Biochemist: The target is a bacterial DUF2171 domain-containing protein, possibly just one domain of it, and the binder is a nanobody.

Target: MFDPSHVEIGDQTYLEEGGDPFGAVRGVRGEALVVWIQNAGDFEVPFGAVRSAHDHKVVLDPDRIDDALRDAIAHAEDALLSPREEIE

Starting nanobody: QVQLQQSGGGLVQAGGSLRLSCAASGRRFIIFQTGWFRQAPGKEREFVGGIDLFLDIITYADSVRGRFTISRDDAKATVYLQMNSLKPEDTAVYYCATSGKWSDDLGDPKDPIWGQGTQVTVSS

Backbone model:
Amino acid sequence: MFDPSHVEIGDQTYLEEGGDPFGAVRGVRGEALVVWIQNAGDFEVPFGAVRSAHDHKVVLDPDRIDDALRDAIAHAEDALLSPREEIE
Amino acid sequence: QVQLQQSGGGLVQAGGSLRLSCAASGRRFIIFQTGWFRQAPGKEREFVGGIDLFLDIITYADSVRGRFTISRDDAKATVYLQMNSLKPEDTAVYYCATSGKWSDDLGDPKDPIWGQGTQVTVSS
């Protein structure tokens, strides 16, 4: 059972444990987390989409997030990997 | 595994300028709070200024306000400290730090990751 009282502002969000974060928690609104993604804005993530939350990390279930959030995460990951590696 | 690499610094005459850089490398970590600090020999480390991208604010210590400017380049994951009108009392080792978790006080980062430090010496 996910308990939103254990999530703090600034906790980093992930699609998999051990991976790179894609955003950070800005707050809680109703039955959802508000997740901030730089250059994409805020997204509401229902509590049912949270796989785990501990150690200031929130891991989402990639099968339970909506298409808008999934697309925003994909664009953030592409930008991170492409510009630095290609410039070399 | 995030590392902060500092550059810039050195010896400069009073009234001069220097620009310090703090570049993040390693595994990606969402960095939304970066602070600049300095420590002169025998003194406590003091906050110089910091930037919070989450709250969209930049804060400076009173002793440097109007002379120092913080800016950033997201494409290079780099935060800069532009130091103008330097004084001998600005002489110190300068450090950048990013907060490992969110802090409501840029001068008191939580679980900080520190850069290696850069000596700034301002001669009269």
């Amino acid at each position: 059972m996910f308990d939103p009282s254990h999530v703090e502002i600034g906790d980093q969000t992930y699609l998999e444990e051990g991976g790179d974060p894609f955003g950070a928690v800005r707050g809680v609104r109703g039955e959802a987390l508000v997740v901030w993604i730089q250059n994409a804005g805020d997204f509401e993530v229902p509590f049912g989409a949270v796989r785990s939350a501990h150690d200031h990390k929130v891991v989402l279930d990639p099968d339970r997030i909506d298409d808008a959030l999934r697309d925003a995460i994909a664009h953030a990951e592409d930008a991170l990997l492409s510009p630095r590696e290609e410039i070399e | 595994q995030v590392q902060l690499q500092q550059s810039g610094g050195g010896l400069v005459q009073a009234g001069g300028s220097l620009r310090l850089s703090c570049a993040a490398s390693g595994r990606r970590f969402i960095i939304f709070q970066t602070g600049w600090f300095r420590q002169a020999p025998g003194k406590e480390r003091e906050f110089v200024g910091g930037i919070d991208l989450f709250l969209d604010i930049i804060t400076y210590a009173d002793s440097v306000r109007g002379r120092f400017t913080i800016s950033r380049d997201d494409a290079k994951a780099t935060v800069y400290l532009q130091m103008n009108s330097l004084k001998p009392e600005d002489t110190a080792v300068y450090y950048c730090a990013t907060s490992g978790k969110w802090s409501d006080d840029l001068g008191d980062p939580k679980d900080p990751i520190w850069g290696q430090g850069t000596q700034v010496t301002v001669s009269s």

Where is the site?

Structural biologist: Across target strands carrying Q12, A24 and W36, plus nearby loops and a helical stretch around L80. Numbering is sequential along each chain, not an antibody scheme. All structures and binding effects here are computed, not measured.

Biochemist: What does I30Q+F32S do in the binder's CDR1?

Structural biologist: I30 packs against target Q12, P21, F22 and G23, and F32 against target G10 and A24. The pair ranks worse than the start. No reliable pose emerges, perhaps because polar side chains replace hydrophobic cover.

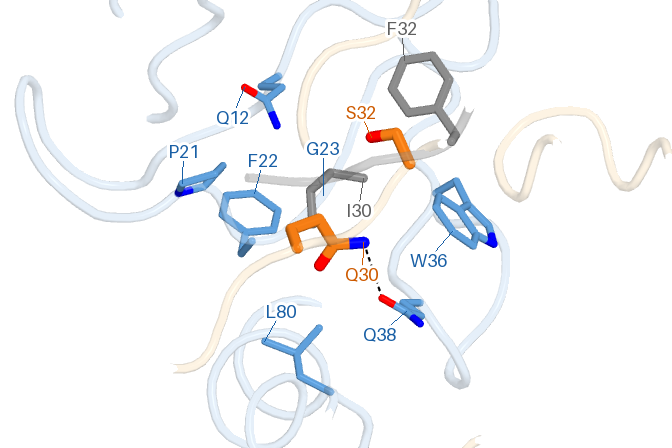
I30Q+F32S near target Q12, P21 and F22, with old side chains gray, new ones orange and target residues blue. The close-ups each come from a single predicted structure, whose polar contacts are dashed; some don't hold up in repeat predictions, and the text doesn't count them.

Biochemist: And R28G?

Structural biologist: R28 lies against target D20 and L80 and hydrogen-bonds to the target's A76 backbone. The substitution is expected to enhance affinity and becomes the running best. New backbone hydrogen bonds link binder G28 to target E77, binder F29 to target Q38 and E77, and binder G26 to target L80. Glycine probably lets the loop settle closer.

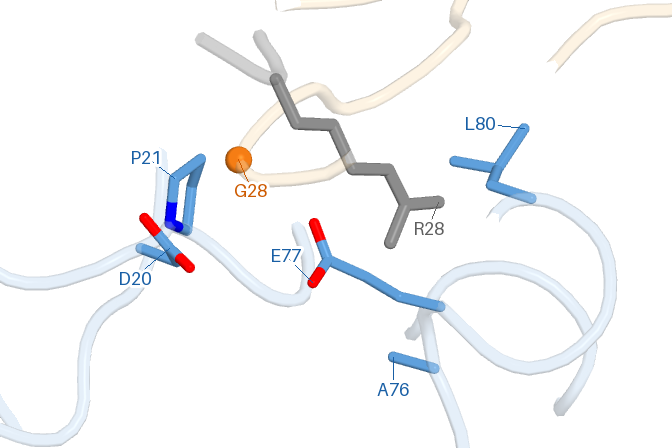
R28G near target D20, E77 and L80.

Biochemist: What about F29S+F32N?

Structural biologist: F29's backbone bonds to target Q38 and E77, while F32 now rests on target Q12, A24 and W36. This step ranks far worse, with no dependable pose. Losing F32's packing is a plausible cause, though neither substitution is isolated.

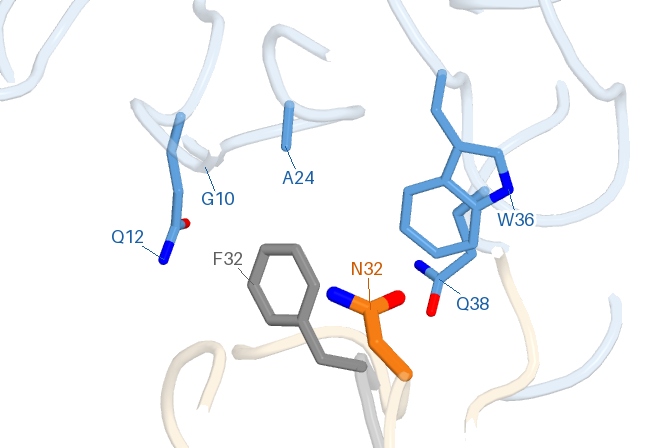
F32N laid onto the earlier pose, near target Q12, A24 and W36.

Biochemist: How does G28K fare?

Structural biologist: G28 has its backbone bond to target E77. Lysine is expected to reduce affinity. The pose shifts, K28 only grazes target Y14, D20 and P21, and binder G26 and F29 lose their backbone bonds. A side chain here apparently disturbs the loop's fit.

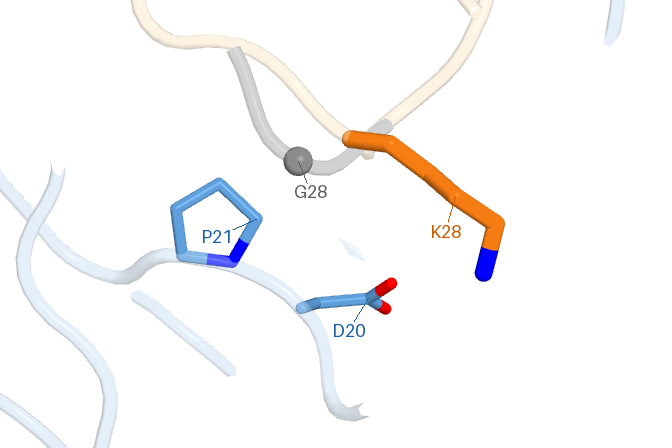
G28K near target D20 and P21, with the old binder laid onto the new pose.

Biochemist: And F54Q, in CDR2?

Structural biologist: F54 covers target I9, G10, A24, V25, R26 and W36, and its backbone bonds to that R26. Glutamine ranks far worse. The pose becomes uncertain, suggesting this largely nonpolar patch needs a hydrophobic partner.

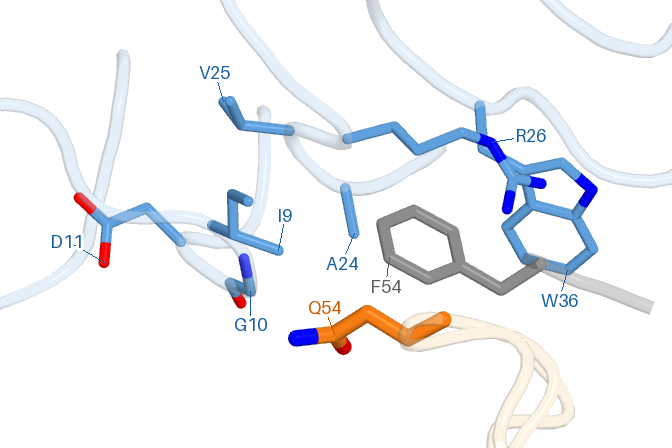
F54Q near target I9, R26 and W36.

Biochemist: What happens with G26A?

Structural biologist: Binder G26 pairs backbone to backbone with target L80. The added methyl is expected to reduce affinity. A26 hardly reaches that leucine, and binder G28 and F29 lose their bonds to target E77. The close approach seems to require glycine.

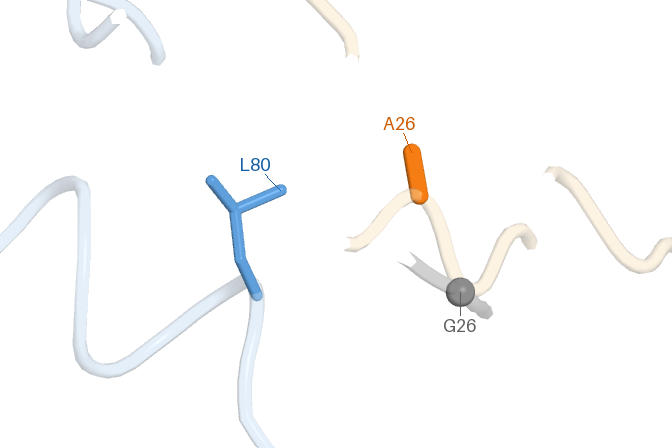
G26A near target L80, with the old binder laid onto the new pose.

Biochemist: And F32L+L53K?

Structural biologist: F32 sits on target Q12, A24 and W36, and L53 in CDR2 skims that tryptophan. The ranking is essentially unchanged, so the running best stays. L32 still packs on target A24 and W36, while K53 brushes target W36 and N39. Leucine may supply enough hydrophobic surface at 32.

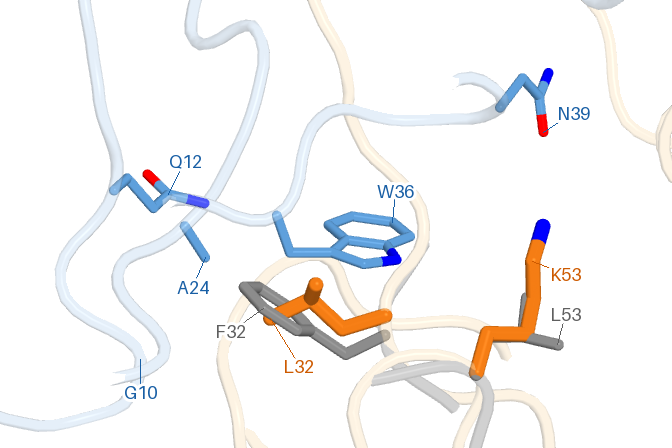
F32L+L53K near target A24, W36 and N39.

Biochemist: What does R27Q+I31V do?

Structural biologist: R27 forms a salt bridge with target D20, and I31's backbone bonds to target Q38. Together the substitutions rank worse. V31 keeps its bond, but Q27 merely grazes target E77 and L81. The lost charge could matter, as could the shorter side chain at 31.

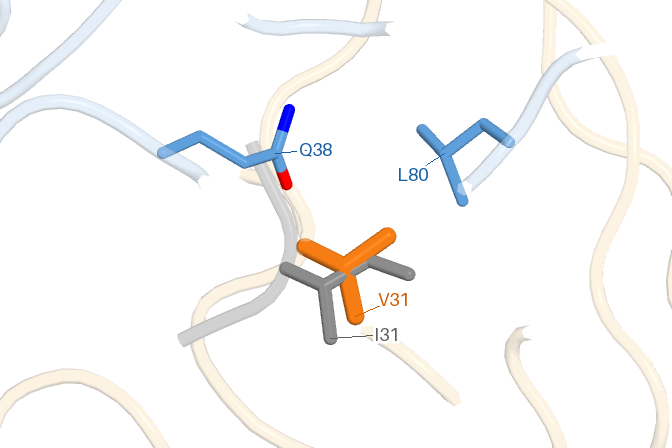
I31V near target Q38 and L80.

Biochemist: And G26F?

Structural biologist: It replaces the glycine bonded to target L80's backbone, and is expected to reduce affinity sharply. No convincing pose remains. Where a methyl already seems to crowd the contact, a ring probably cannot fit.

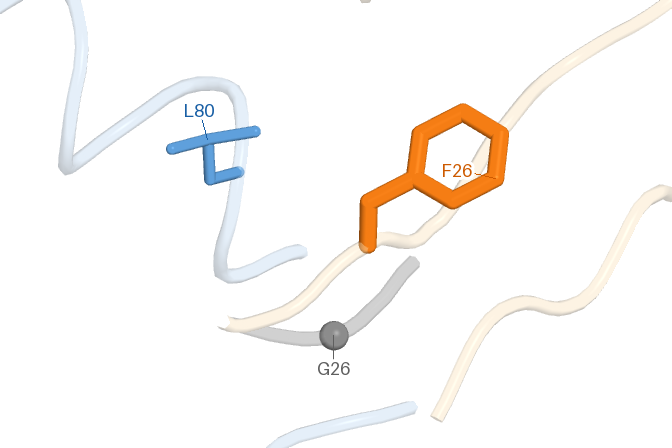
G26F near target L80.

Biochemist: How about L53F+G100T?

Structural biologist: L53 makes glancing contact with target W36, and G100 in CDR3 has a backbone bond to target Q12. The pair ranks better and becomes the running best. F53 packs on the tryptophan, T100 keeps the bond, and binder I30 regains contact with target G23. Aromatic packing is a likely contributor, but the credit cannot be divided.

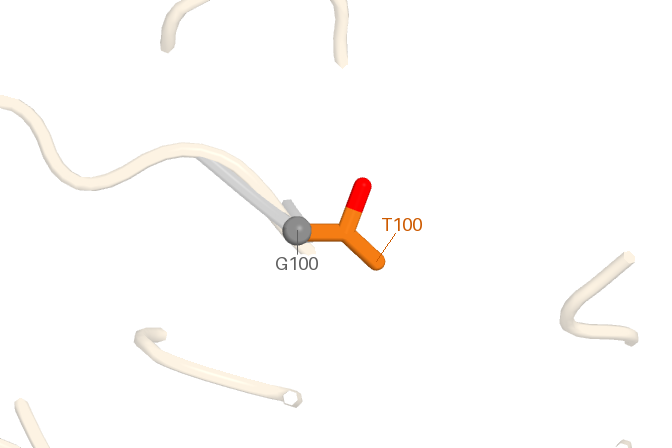
G100T, with no target residue close enough to be drawn.

Biochemist: And R27L+I31F?

Structural biologist: R27 now only brushes target E77 and L81, while I31's backbone holds target Q38. This step is expected to reduce affinity. L27 packs on both residues and F31 keeps its bond, but binder F29's bond to target E77 and framework A77's contact with target A79 disappear. The new packing may come at the cost of the loop's seating.

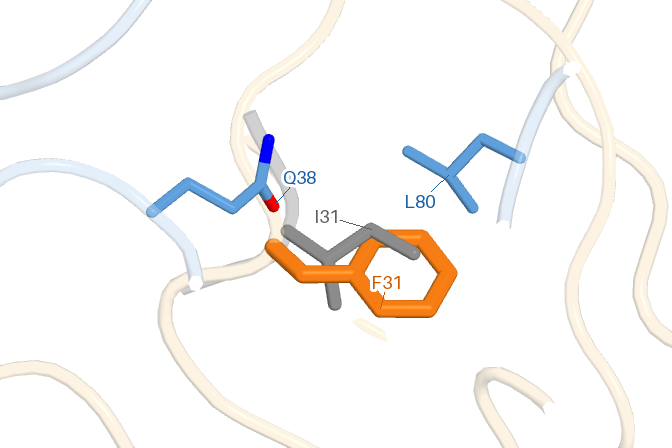
I31F near target Q38 and L80.

Biochemist: What about G28A+F54R?

Structural biologist: G28 bonds to target E77, and F54 spans the patch between target I9 and W36. The result ranks far worse, without a trustworthy pose. Either could be responsible, since one restricts the loop and the other puts charge on a hydrophobic surface.

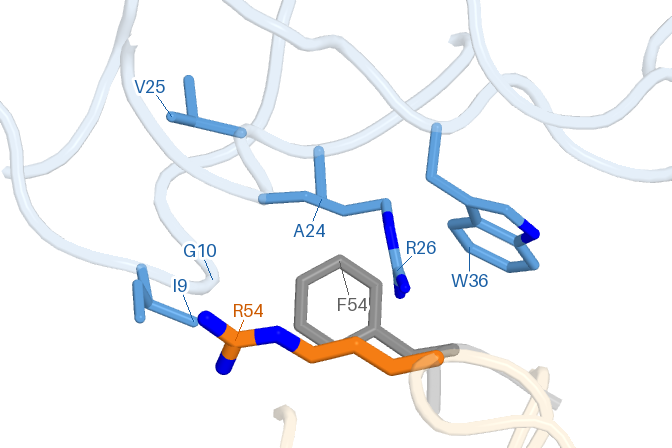
F54R laid onto the earlier pose, near target I9, R26 and W36.

Biochemist: And F54W?

Structural biologist: F54 lies on target I9, A24, V25, R26 and W36. Tryptophan ranks worse. It retains the backbone bond and most packing but loses target V25, so the patch may favor phenylalanine's shape over a larger ring.

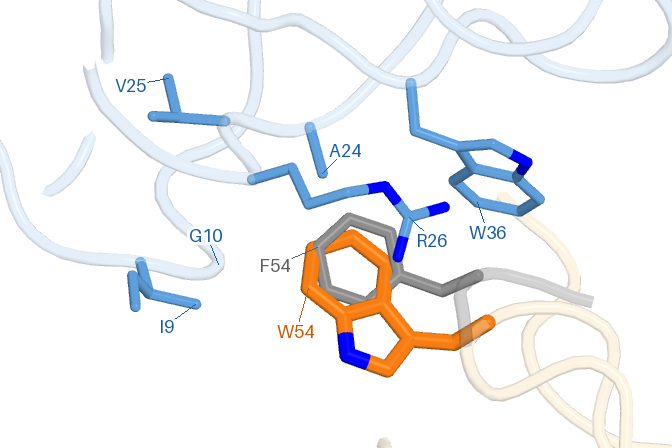
F54W near target A24, V25 and W36.

Biochemist: What does F29S+W102F do?

Structural biologist: F29's backbone bonds to target Q38 and E77, and W102 in CDR3 scarcely touches target I9. The pair is expected to enhance affinity and is carried forward as the running best. F102 packs on target I9 and G10, while S29 has only light contacts. The smaller ring may seat better, though neither substitution is isolated. Serine being tolerated at 29 also points toward F32N in the earlier pairing.

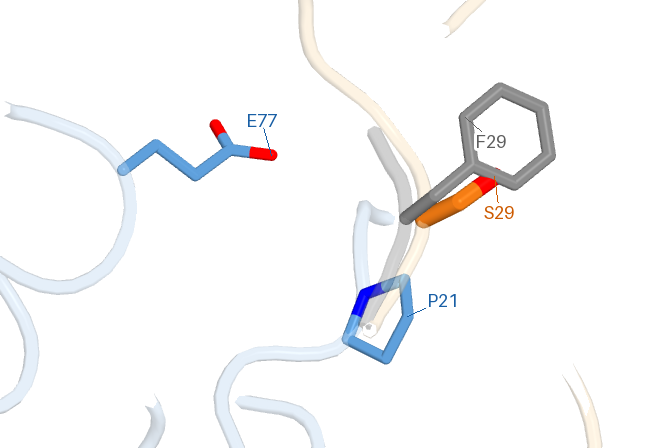
F29S near target P21 and E77.

Biochemist: And F32Y?

Structural biologist: F32 packs against target Q12, A24 and W36. Adding the hydroxyl ranks worse. Y32 hydrogen-bonds to target Q12 and the target's G10 backbone but stops packing on W36. The polar bonds apparently fail to repay the lost packing.

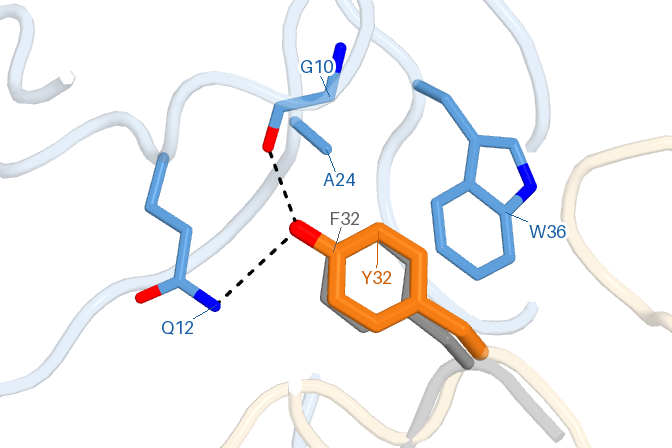
F32Y near target G10, Q12 and W36.

Biochemist: How does G28H+F53A fare?

Structural biologist: G28 bonds to target E77, and F53 rests on target W36. A large reduction in affinity is expected. H28 keeps that bond and adds one to target D20, and A53 still touches the tryptophan, though binder F32 no longer does. Thinner cover there may contribute, but the contacts don't fully explain the size of the drop.

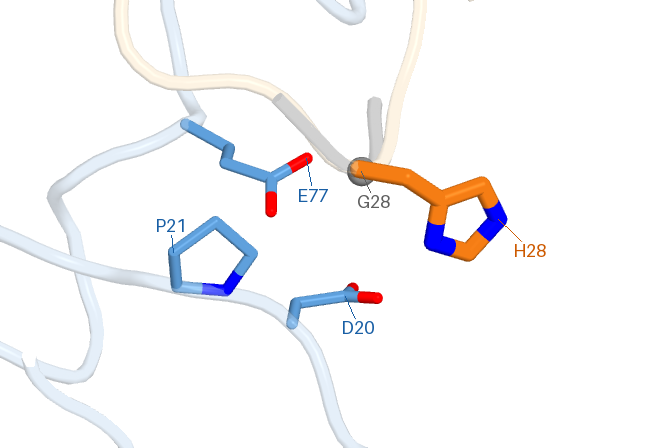
G28H near target D20, P21 and E77.

Biochemist: And I30V+K101Q?

Structural biologist: I30 packs on target P21, F22, G23, W36 and Q38, while K101 in CDR3 grazes target Q12. The pair ranks about level with the running best and is not kept. V30 loses target G23, and Q101 gains a hydrogen bond to target Q12, with no evident net benefit.

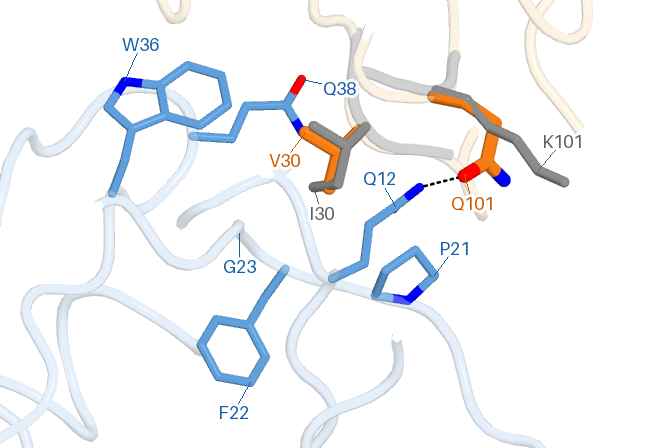
I30V+K101Q near target Q12, F22 and W36.

Biochemist: What about I30V alone?

Structural biologist: From those same isoleucine contacts, expected affinity hardly moves, and the running best stands. V30 keeps all but target Q38, and binder R27 gains a salt bridge with target E77. Either branched hydrophobic residue seems adequate, which suggests K101Q is roughly neutral too.

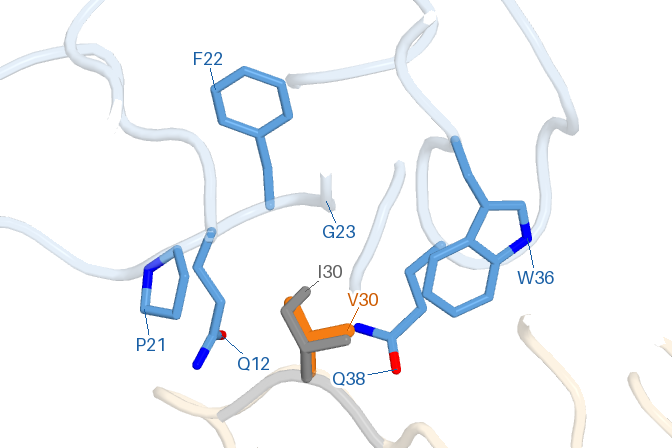
I30V near target P21, F22 and W36.

Biochemist: And G26A+F53G?

Structural biologist: G26 bonds to target L80's backbone, and F53 packs on target W36. The combination ranks far worse and yields no reliable pose. G26A is unfavorable alone in the earlier design, and removing the ring probably compounds it.

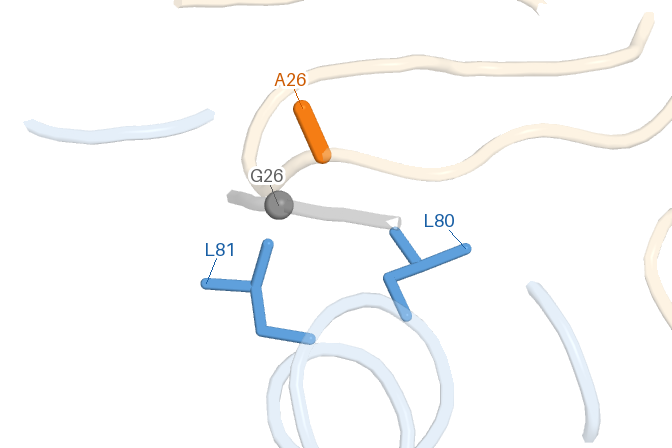
G26A near target L80 and L81.

Biochemist: Which design is best overall?

Structural biologist: The one carrying R28G+F29S+L53F+G100T+W102F. It ranks far better than the start, with a confidently predicted interface.

Final nanobody: QVQLQQSGGGLVQAGGSLRLSCAASGRGSIIFQTGWFRQAPGKEREFVGGIDFFLDIITYADSVRGRFTISRDDAKATVYLQMNSLKPEDTAVYYCATSTKFSDDLGDPKDPIWGQGTQVTVSS

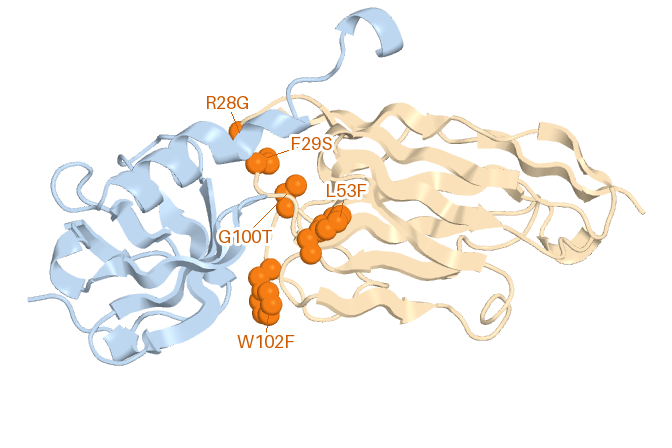
The final complex, with the target pale blue, the binder pale orange and side chains that differ from the start as orange spheres.

Biochemist: So what does this target want from a binder?

Structural biologist: The predictions favor a close-fitting CDR1 backbone beside hydrophobic packing. Glycines at binder 26 and 28 bond to target L80 and E77, while the backbones of binder I31 and T100 bond to target Q38 and Q12. Binder 54 prefers phenylalanine on the patch between target I9 and W36. Binder 30 takes isoleucine or valine, and 32 phenylalanine or possibly leucine. Phenylalanines at 53 and 102 appear to extend the packing, though each arrives with another substitution.

The predictions disfavor side chains at 26 or 28, polar groups at 32 or 54, and a larger ring at 54. Binder R27 and I31 look safer left alone, on paired evidence only, and an extra hydrogen bond is a poor trade for packing on target W36.